The target is a methyltransferase from Bacilli, or possibly one domain of it. The site is a set of strands and the loops beside them, flanked by helices. The binder is a 67-residue minibinder.

Target: MTSPLTYELFNEDYQHILDHKVKGDLLIIDPPYNINIGDNEWDNDFDYEELFGVLKETLATDGTILLFNPPQNLVLLIKLIEQFEFELQDLLLWQKPNIVPSYIRSQGYTTKGREYIFYLTHKGKKPYFKLHSFKKYHDGIYKYPRVTSNNRVHICQKPNNLIEDLIMRHSKPNDLVIDLFLGSGVSAKVASQLRRHFIGYENDLETYNQIIGVLKS

Starting binder: MRVLVLRDENGNIILALIEPDPSDSPVPGLEELTDPAELEAFRERHRAFRERFSREGRDERDRDRDR

Structure prediction before any mutation:
Amino acid sequence: MTSPLTYELFNEDYQHILDHKVKGDLLIIDPPYNINIGDNEWDNDFDYEELFGVLKETLATDGTILLFNPPQNLVLLIKLIEQFEFELQDLLLWQKPNIVPSYIRSQGYTTKGREYIFYLTHKGKKPYFKLHSFKKYHDGIYKYPRVTSNNRVHICQKPNNLIEDLIMRHSKPNDLVIDLFLGSGVSAKVASQLRRHFIGYENDLETYNQIIGVLKS
Amino acid sequence: MRVLVLRDENGNIILALIEPDPSDSPVPGLEELTDPAELEAFRERHRAFRERFSREGRDERDRDRDR
């Protein structure tokens, strides 16, 4: 009935995934955005070219990357997608029905009401995609409430049901899911519940220790 | 290396935290895997996992069958 599954979490820089010499079936990647959100100064200096090099070496031949990133990075990401011979299969939308208006909205639309996910594969490859769910199709719009401040462990926490839907649609039981920027650890918990193998990285010790608390609950 | 685990109500390991350079400090809520038989089983399972998802082994299996 239940087969043994491997779950590995590392308090290390994400580049260390290369030391394992593994390839994952589904990479769920939510890196620093480099758009100066919050008080994290290093958020503006994250090296996306280095990230894409790691993704190239870590993605299985028929694997999928789901990359959370804002449209401000679109030009950069398109260049890197081409450079590393990935293919953009679609741009998915996480729509948040519980929108909270921004205090600073003088210059356009708030990004808090929606987030984008770049759906990537190796160029020319056809990824696994679950065709036989209760819904025969999916329009790429994921409508899930944001995690409120009273219920979240991490400032950028994604909802459990969003991550569950993505993992179920883009992987099979016993596949390897990799998350290089664990944050709250939702992906690790959900992967365990869905019987996927998991490897995850989080270099901030305080955040890493909070993940352990989330996994115990 | 130190292996810290979380078990479900049936005793199955559901989380394995690997510390290559372990500290002596306990991690609240996790159990250190110390039983020699369990450690050997973990090492064997971990090696099989690494082989299954290894860059070299995976490329060979993917070429062997695509459907």
């Amino acid at each position: 009935m239940t087969s043994p599954l491997t779950y590995e979490l590392f308090n290390e820089d994400y580049q260390h995934i290369l030391d394992h010499k593994v390839k994952g079936d589904l990479l769920i990647i939510d890196p620093p955005y480099n758009i100066n959100i919050g008080d994290n100064e290093w958020d503006n200096d994250f090296d996306y070219e280095e990230l894409f090099g790691v993704l190239k070496e870590t993605l299985a031949t028929d694997g999928t990357i789901l990359l959370f990133n804002p449209p401000q990075n679109l030009v950069l990401l398109i260049k890197l997608i081409e450079q590393f011979e990935f293919e953009l299969q679609d741009l998915l939308l996480w729509q948040k029905p519980n929108i909270v208006p921004s205090y600073i909205r003088s210059q356009g639309y708030t990004t808090k009401g929606r987030e984008y996910i770049f759906y990537l594969t190796h160029k020319g490859k056809k990824p696994y995609f679950k065709l036989h769910s209760f819904k025969k199709y999916h329009d790429g719009i994921y409508k899930y409430p944001r995690v409120t401040s009273n219920n979240r462990v991490h400032i950028c926490q994604k909802p459990n049901n969003l991550i569950e839907d993505l993992i179920m649609r883009h992987s099979k039981p016993n596949d390897l899911v990799i998350d290089l920027f664990l944050g709250s650890g939702v992906s690790a918990k959900v992967a365990s519940q869905l019987r996927r193998h998991f490897i995850g990285y989080e270099n901030d010790l305080e955040t890493y220790n909070q993940i352990i608390g989330v996994l115990k609950s | 290396m130190r292996v810290l685990v979380l078990r479900d109500e049936n005793g199955n390991i559901i989380l394995a935290l690997i510390e290559p350079d372990p500290s002596d400090s306990p991690v609240p809520g996790l159990e250190e895997l110390t039983d020699p038989a369990e450690l050997e089983a973990f090492r064997e399972r971990h090696r099989a996992f690494r082989e299954r998802f290894s860059r070299e082994g995976r490329d060979e299996r993917d070429r062997d069958r695509d459907r």

None of these binders has been made or tested; all structures and binding effects are predictions. Each step makes replacements in the parent, the best binder so far.

## Step 1: P20Y+R50Q+R58K

Binder P20 grazes target E12, R50 hydrogen-bonds to target H20, and R58 engages the target's K23 backbone and D25. After these replacements, the binder is predicted to hold on more loosely than the parent. No reliable placement emerges, so the cause is unclear. The parent stays.

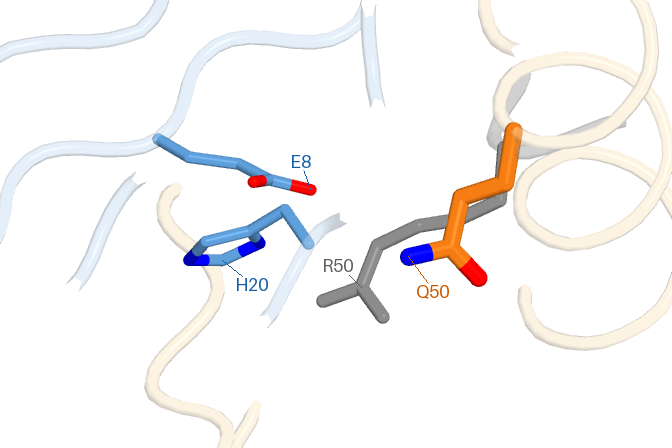
R50Q near target E8 and H20, with the old side chain gray, the new one orange and target residues blue. The close-ups each come from a single predicted structure, whose polar contacts are dashed; the text follows the consensus of the predictions, so the two can differ.

## Step 2: H46S

In the binder's first helix, H46 packs against and hydrogen-bonds to target E8. Put simply, H46S is predicted to make the binder stick more tightly, and it is kept. Serine retains the hydrogen bond, while binder I18 gains backbone bonds to target N11 and Y208. The smaller side chain may let the neighboring strand settle closer.

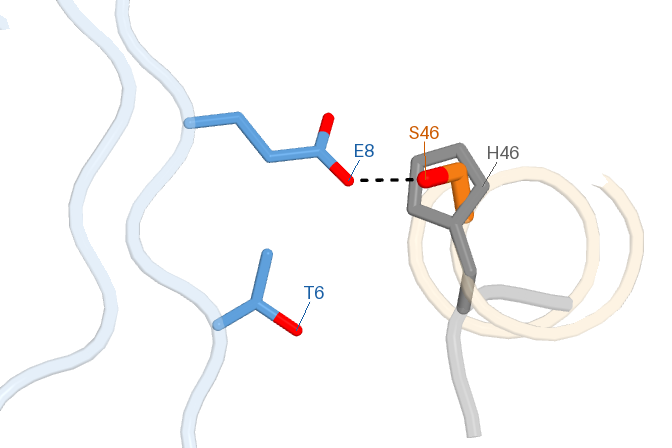
H46S with target T6 and E8.

## Step 3: A16S+S46G+S54F

Binder A16 pairs with the backbone of target Y7 and L9, S46 bonds to target E8, and S54 brushes target K21 and K23. The predicted verdict is strongly detrimental, and the parent stays. The complex cannot be placed reliably. Glycine removes the bonding hydroxyl and may loosen the helix, but any of the three could be responsible.

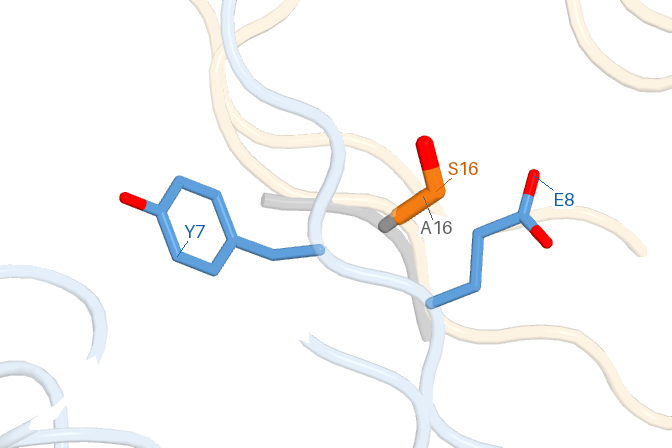
A16S with target Y7 and E8.

## Step 4: I14L+E19Q+D21K

On the binder's second strand, I14 grazes target Y7, and E19 grazes target N11 and Y208. Binder D21, in a loop, has no stable partner. The variant is predicted to hold on more tightly and becomes the parent. Q19 hydrogen-bonds to target N11 and rests against Y208, while the other two add no contacts. Shedding negative charge near the target's acidic E12 may also help.

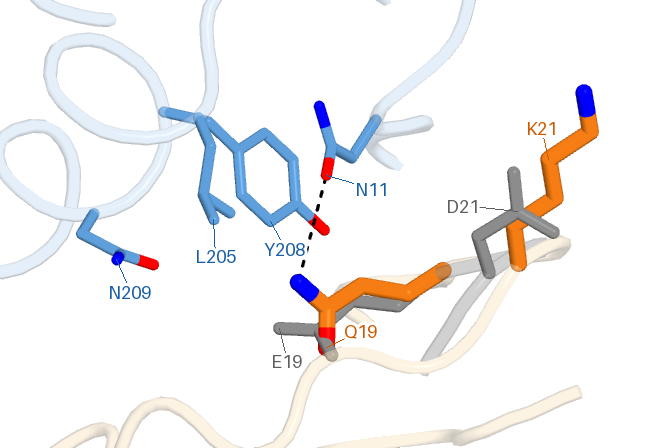
E19Q and D21K with target N11, L205, Y208 and N209.

## Step 5: L14I+P20N+E56Q

Binder L14 skims target Y7, P20 rests on target E12, and E56 makes no lasting contact. In the prediction, the binder sticks about as before, so the parent stays. N20 bonds to target E12 and binder K21 to target N203, but binder Q19 and R50 each lose a hydrogen bond. Gains and losses may cancel.

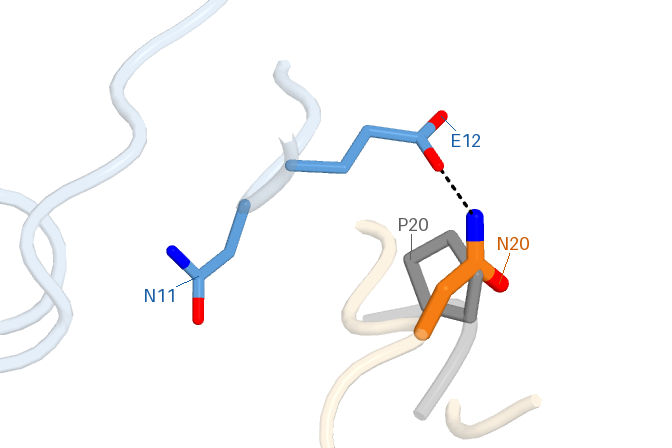
P20N with target N11 and E12.

## Step 6: I18A+Q19E+P20N

Binder I18 lies across target E8 and F10 and pairs with the backbone of L9 and N11. Binder Q19 meets target N11 and Y208, and P20 meets target E12. The computed verdict is strongly detrimental, with no dependable pose, and the parent stays. Since step 5 tolerates P20N, suspicion falls on the lost bulk of I18 or the restored charge at binder position 19.

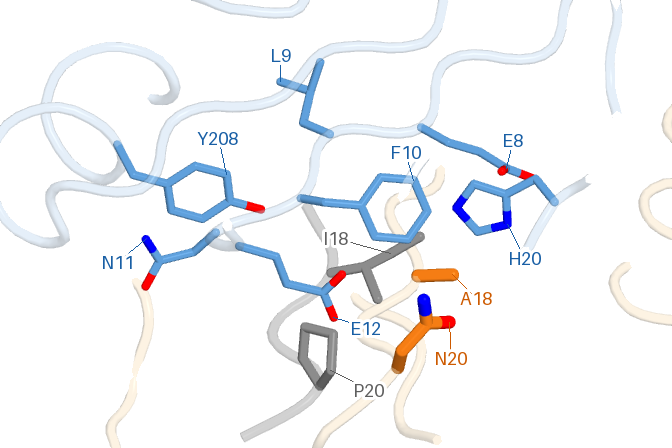
I18A and P20N with target E8, F10, N11 and E12.

## Step 7: S54E

Binder S54, between the helices, lightly touches the target's K21 to K23 loop. After S54E, the binder is predicted to hold on about as tightly as the parent, which stays. Glutamate leans on target K21 without forming a salt bridge, perhaps explaining the lack of gain.

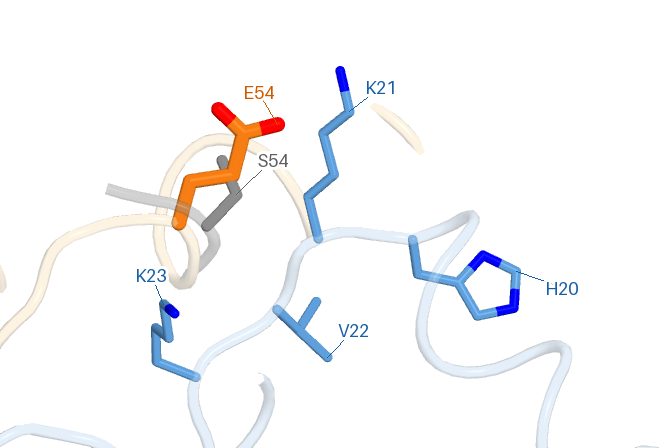
S54E with target K21, V22 and K23.

## Step 8: R55D+D59E+E60R

These three residues of the binder's second helix have no steady partners on the target. Replacing them is predicted to make the binder stick much more tightly, and all three are kept. D55 packs against target K23 and forms a salt bridge with it, while the other two remain unengaged. Turning a like charge into an opposite one is the likeliest reason, though R55D is not tried alone.

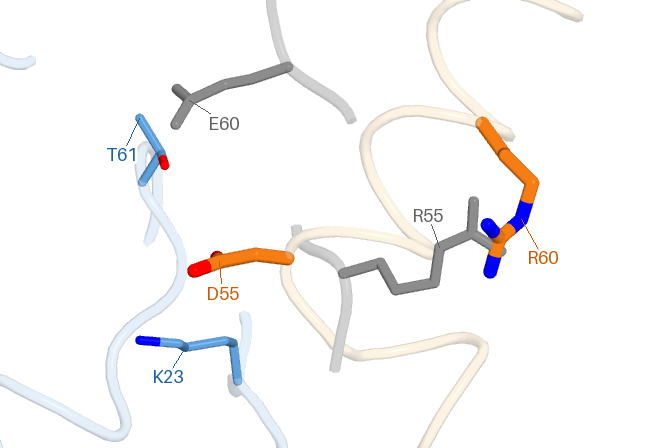
R55D and E60R with target K23 and T61.

## Step 9: L14I+Q19E+S46H

Binder L14 brushes target Y7, Q19 bonds to target N11, and S46 bonds to target E8. The predicted verdict is strongly detrimental, so the parent stays. E19 rests on target Y208 but loses N11, and H46 again presses on target E8. Undoing earlier gains at binder positions 19 and 46 probably matters more than L14I, which step 5 tolerates.

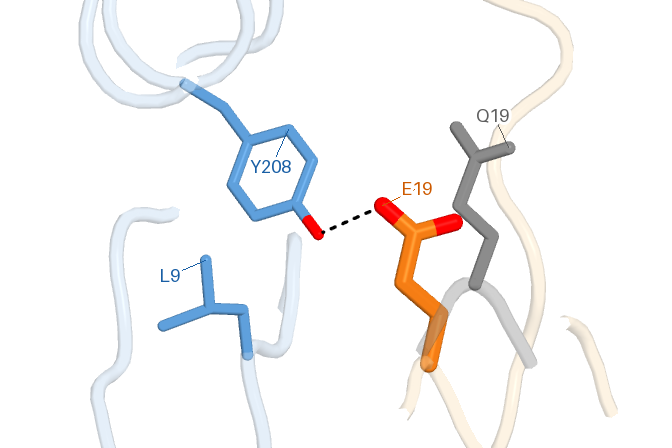
Q19E with target L9 and Y208, the old binder laid onto the new pose.

## Step 10: S46H+R52H+R58K

Binder S46 bonds to target E8, and R52 grazes target H197. Binder R58 bonds to the target's K23 backbone, forms a salt bridge with D25 and touches A60. The variant is predicted to hold on far more loosely, and the parent stays. H52 disengages, K58 only skims target D25, and H46 bonds to target E8 while binder R50 loses its salt bridge there. Lysine may be unable to match arginine's several simultaneous bonds, and histidine may crowd target E8.

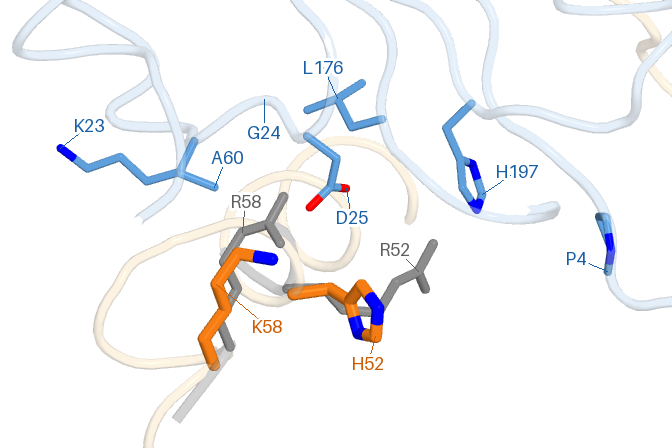
R58K and R52H with target K23, D25, A60 and H197.

## Step 11: L15I+L30M+F49I

Binder L15 sits on target Y7 and L9, L30 on target I212, and F49 across target T6, L176, H197 and I199. The binder is expected to stick less tightly, so the parent stays. I15 and M30 keep their partners, but I49 reaches only target T6. Isoleucine seems too short to cover the patch that the ring spans.

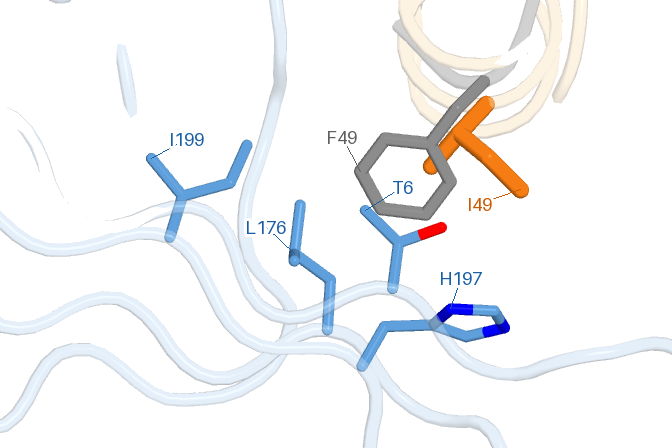
F49I with target T6, L176, H197 and I199.

## Step 12: R50M+F53L+D55S

Binder R50 forms a salt bridge with target E8 and bonds to H20. Binder F53 covers target L176 and H197, and D55 pairs with target K23. The computed verdict is strongly detrimental, and the parent stays. M50 packs against target F10, H20, V22 and I199, but both salt bridges vanish and L53 misses target H197. Nonpolar packing apparently cannot repay these losses.

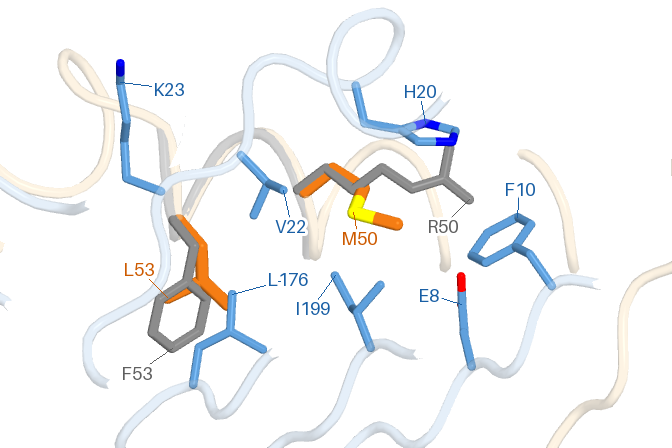
R50M and F53L with target E8, F10, H20, V22, K23, L176 and I199.

## Step 13: A16N+R50H+F53H

Binder A16 pairs with the target strand, R50 holds target E8 and H20, and F53 covers target L176 and H197. After these replacements, the predicted hold is far looser, and the parent stays. N16 preserves the pairing, but H50 trades the salt bridge for a hydrogen bond to target E8, and H53 loses target H197. Histidine probably supplies neither arginine's charge nor phenylalanine's nonpolar face.

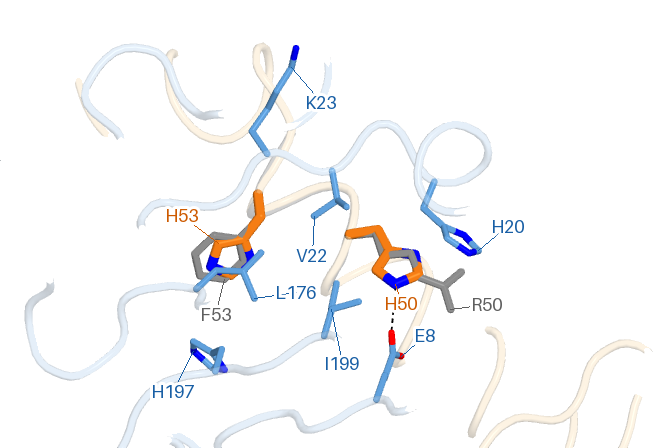
F53H and R50H with target E8, H20, L176 and H197.

## Step 14: P20I

Binder P20 follows the second strand and rests on target E12. Put simply, P20I is predicted to make the binder stick far less tightly, so the parent stays. Isoleucine still touches target E12, but binder Q19 and G29 lose their bonds to target N11 and K216. With asparagine tolerated in step 5, proline seems dispensable; a branched, nonpolar side chain may simply fit this polar spot poorly.

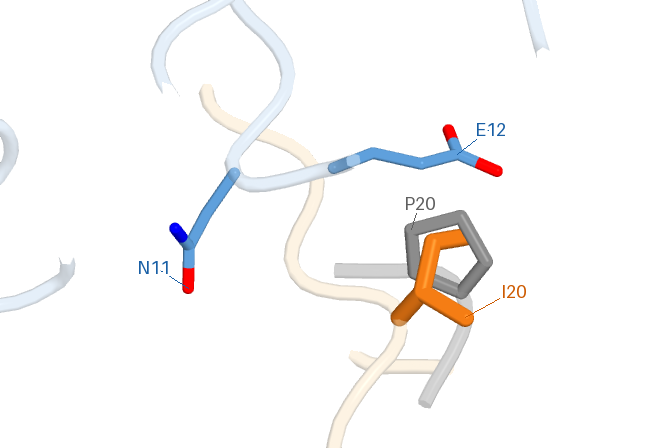
P20I with target N11 and E12.

## Step 15: F42L

Binder F42, in the first helix, only grazes target E8. The predicted verdict on F42L is strongly detrimental, and the parent stays. Leucine makes no stable target contact, but so small a loss does not explain the result. The ring may support the binder's own fold.

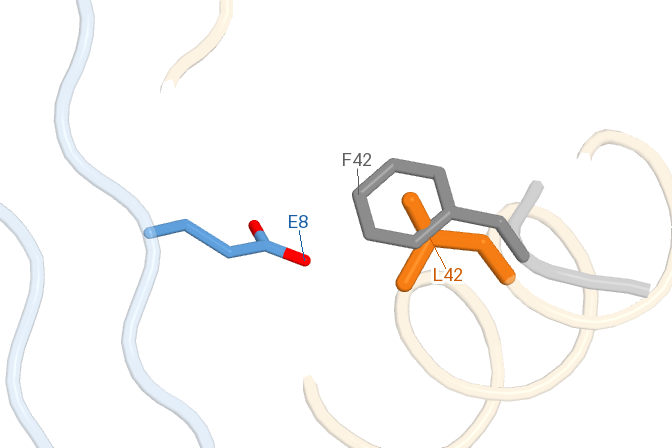
F42L with target E8.

## Step 16: L6P+L15F+D55E

Binder L6, in the first strand, rests on target K216, L15 on target Y7 and L9, and D55 pairs with target K23. The variant is predicted to hold on far more loosely, so the parent stays. P6 disengages, F15 leaves target L9 while reaching A188, S192 and L215, and E55 loses the salt bridge. Proline may distort the strand, and glutamate's extra length may misplace the charge.

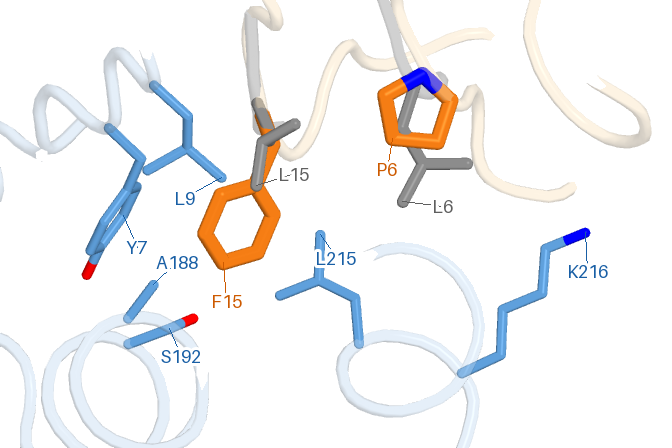
L15F and L6P with target Y7, L9, A188, S192, L215 and K216.

## Step 17: S46E+R52H+R58Y

Binder S46 bonds to target E8, R52 skims target H197, and R58 engages target K23, D25 and A60. The binder is predicted to stick far less tightly, and the parent stays. E46 puts a negative charge against target E8, whose salt bridge with binder R50 disappears. H52 disengages, and Y58 keeps arginine's partners without its charge. Repulsion and lost salt bridges are plausible causes.

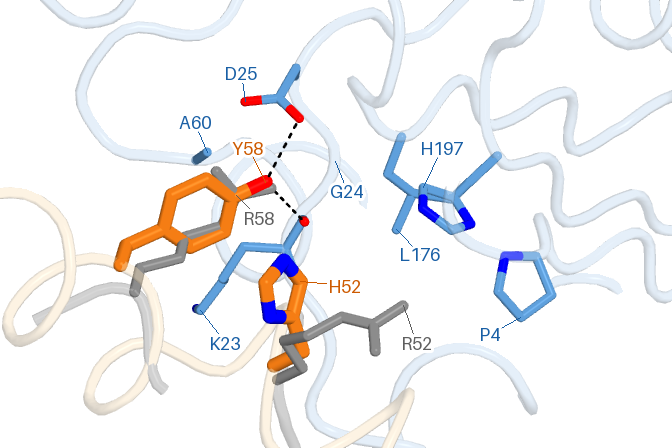
R58Y and R52H with target K23, D25, A60 and H197.

## The resulting binder

The best design comes from step 8 and carries I14L+E19Q+D21K+H46S+R55D+D59E+E60R. It is predicted to bind far more tightly than the starting binder, with a confidently modelled interface.

Final binder: MRVLVLRDENGNILLALIQPKPSDSPVPGLEELTDPAELEAFRERSRAFRERFSDEGRERRDRDRDR

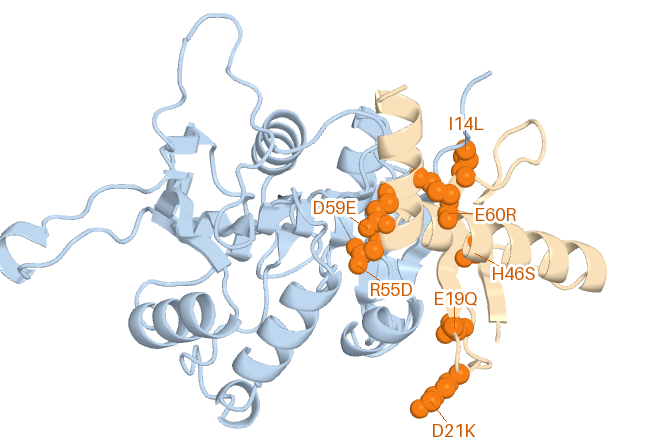
The whole final complex, with the target pale blue, the binder pale orange and side chains that differ from the start as orange spheres.

## What the target wants

The predictions favor a binder strand, at positions 16 to 18, that pairs with the backbone of target Y7, L9 and N11. Nonpolar side chains at binder 15, 17 and 18 supply the packing, and a neutral amide at 19 bonds to target N11. From the first helix, binder F49 and F53 lay aromatic rings over the patch around target L176 and H197, while a small hydroxyl at binder 46 suits target E8. The favored charge pairs are binder R50 with target E8, binder D55 with target K23, and binder R58 with target D25.

The predictions argue most directly against histidine at binder 46, isoleucine at 20 and leucine at 42, each tried as a lone difference. Combined replacements suggest also avoiding acids at binder 19 and 46, smaller side chains at 18, 49 and 53, proline in the first strand, and even conservative swaps at the salt bridges.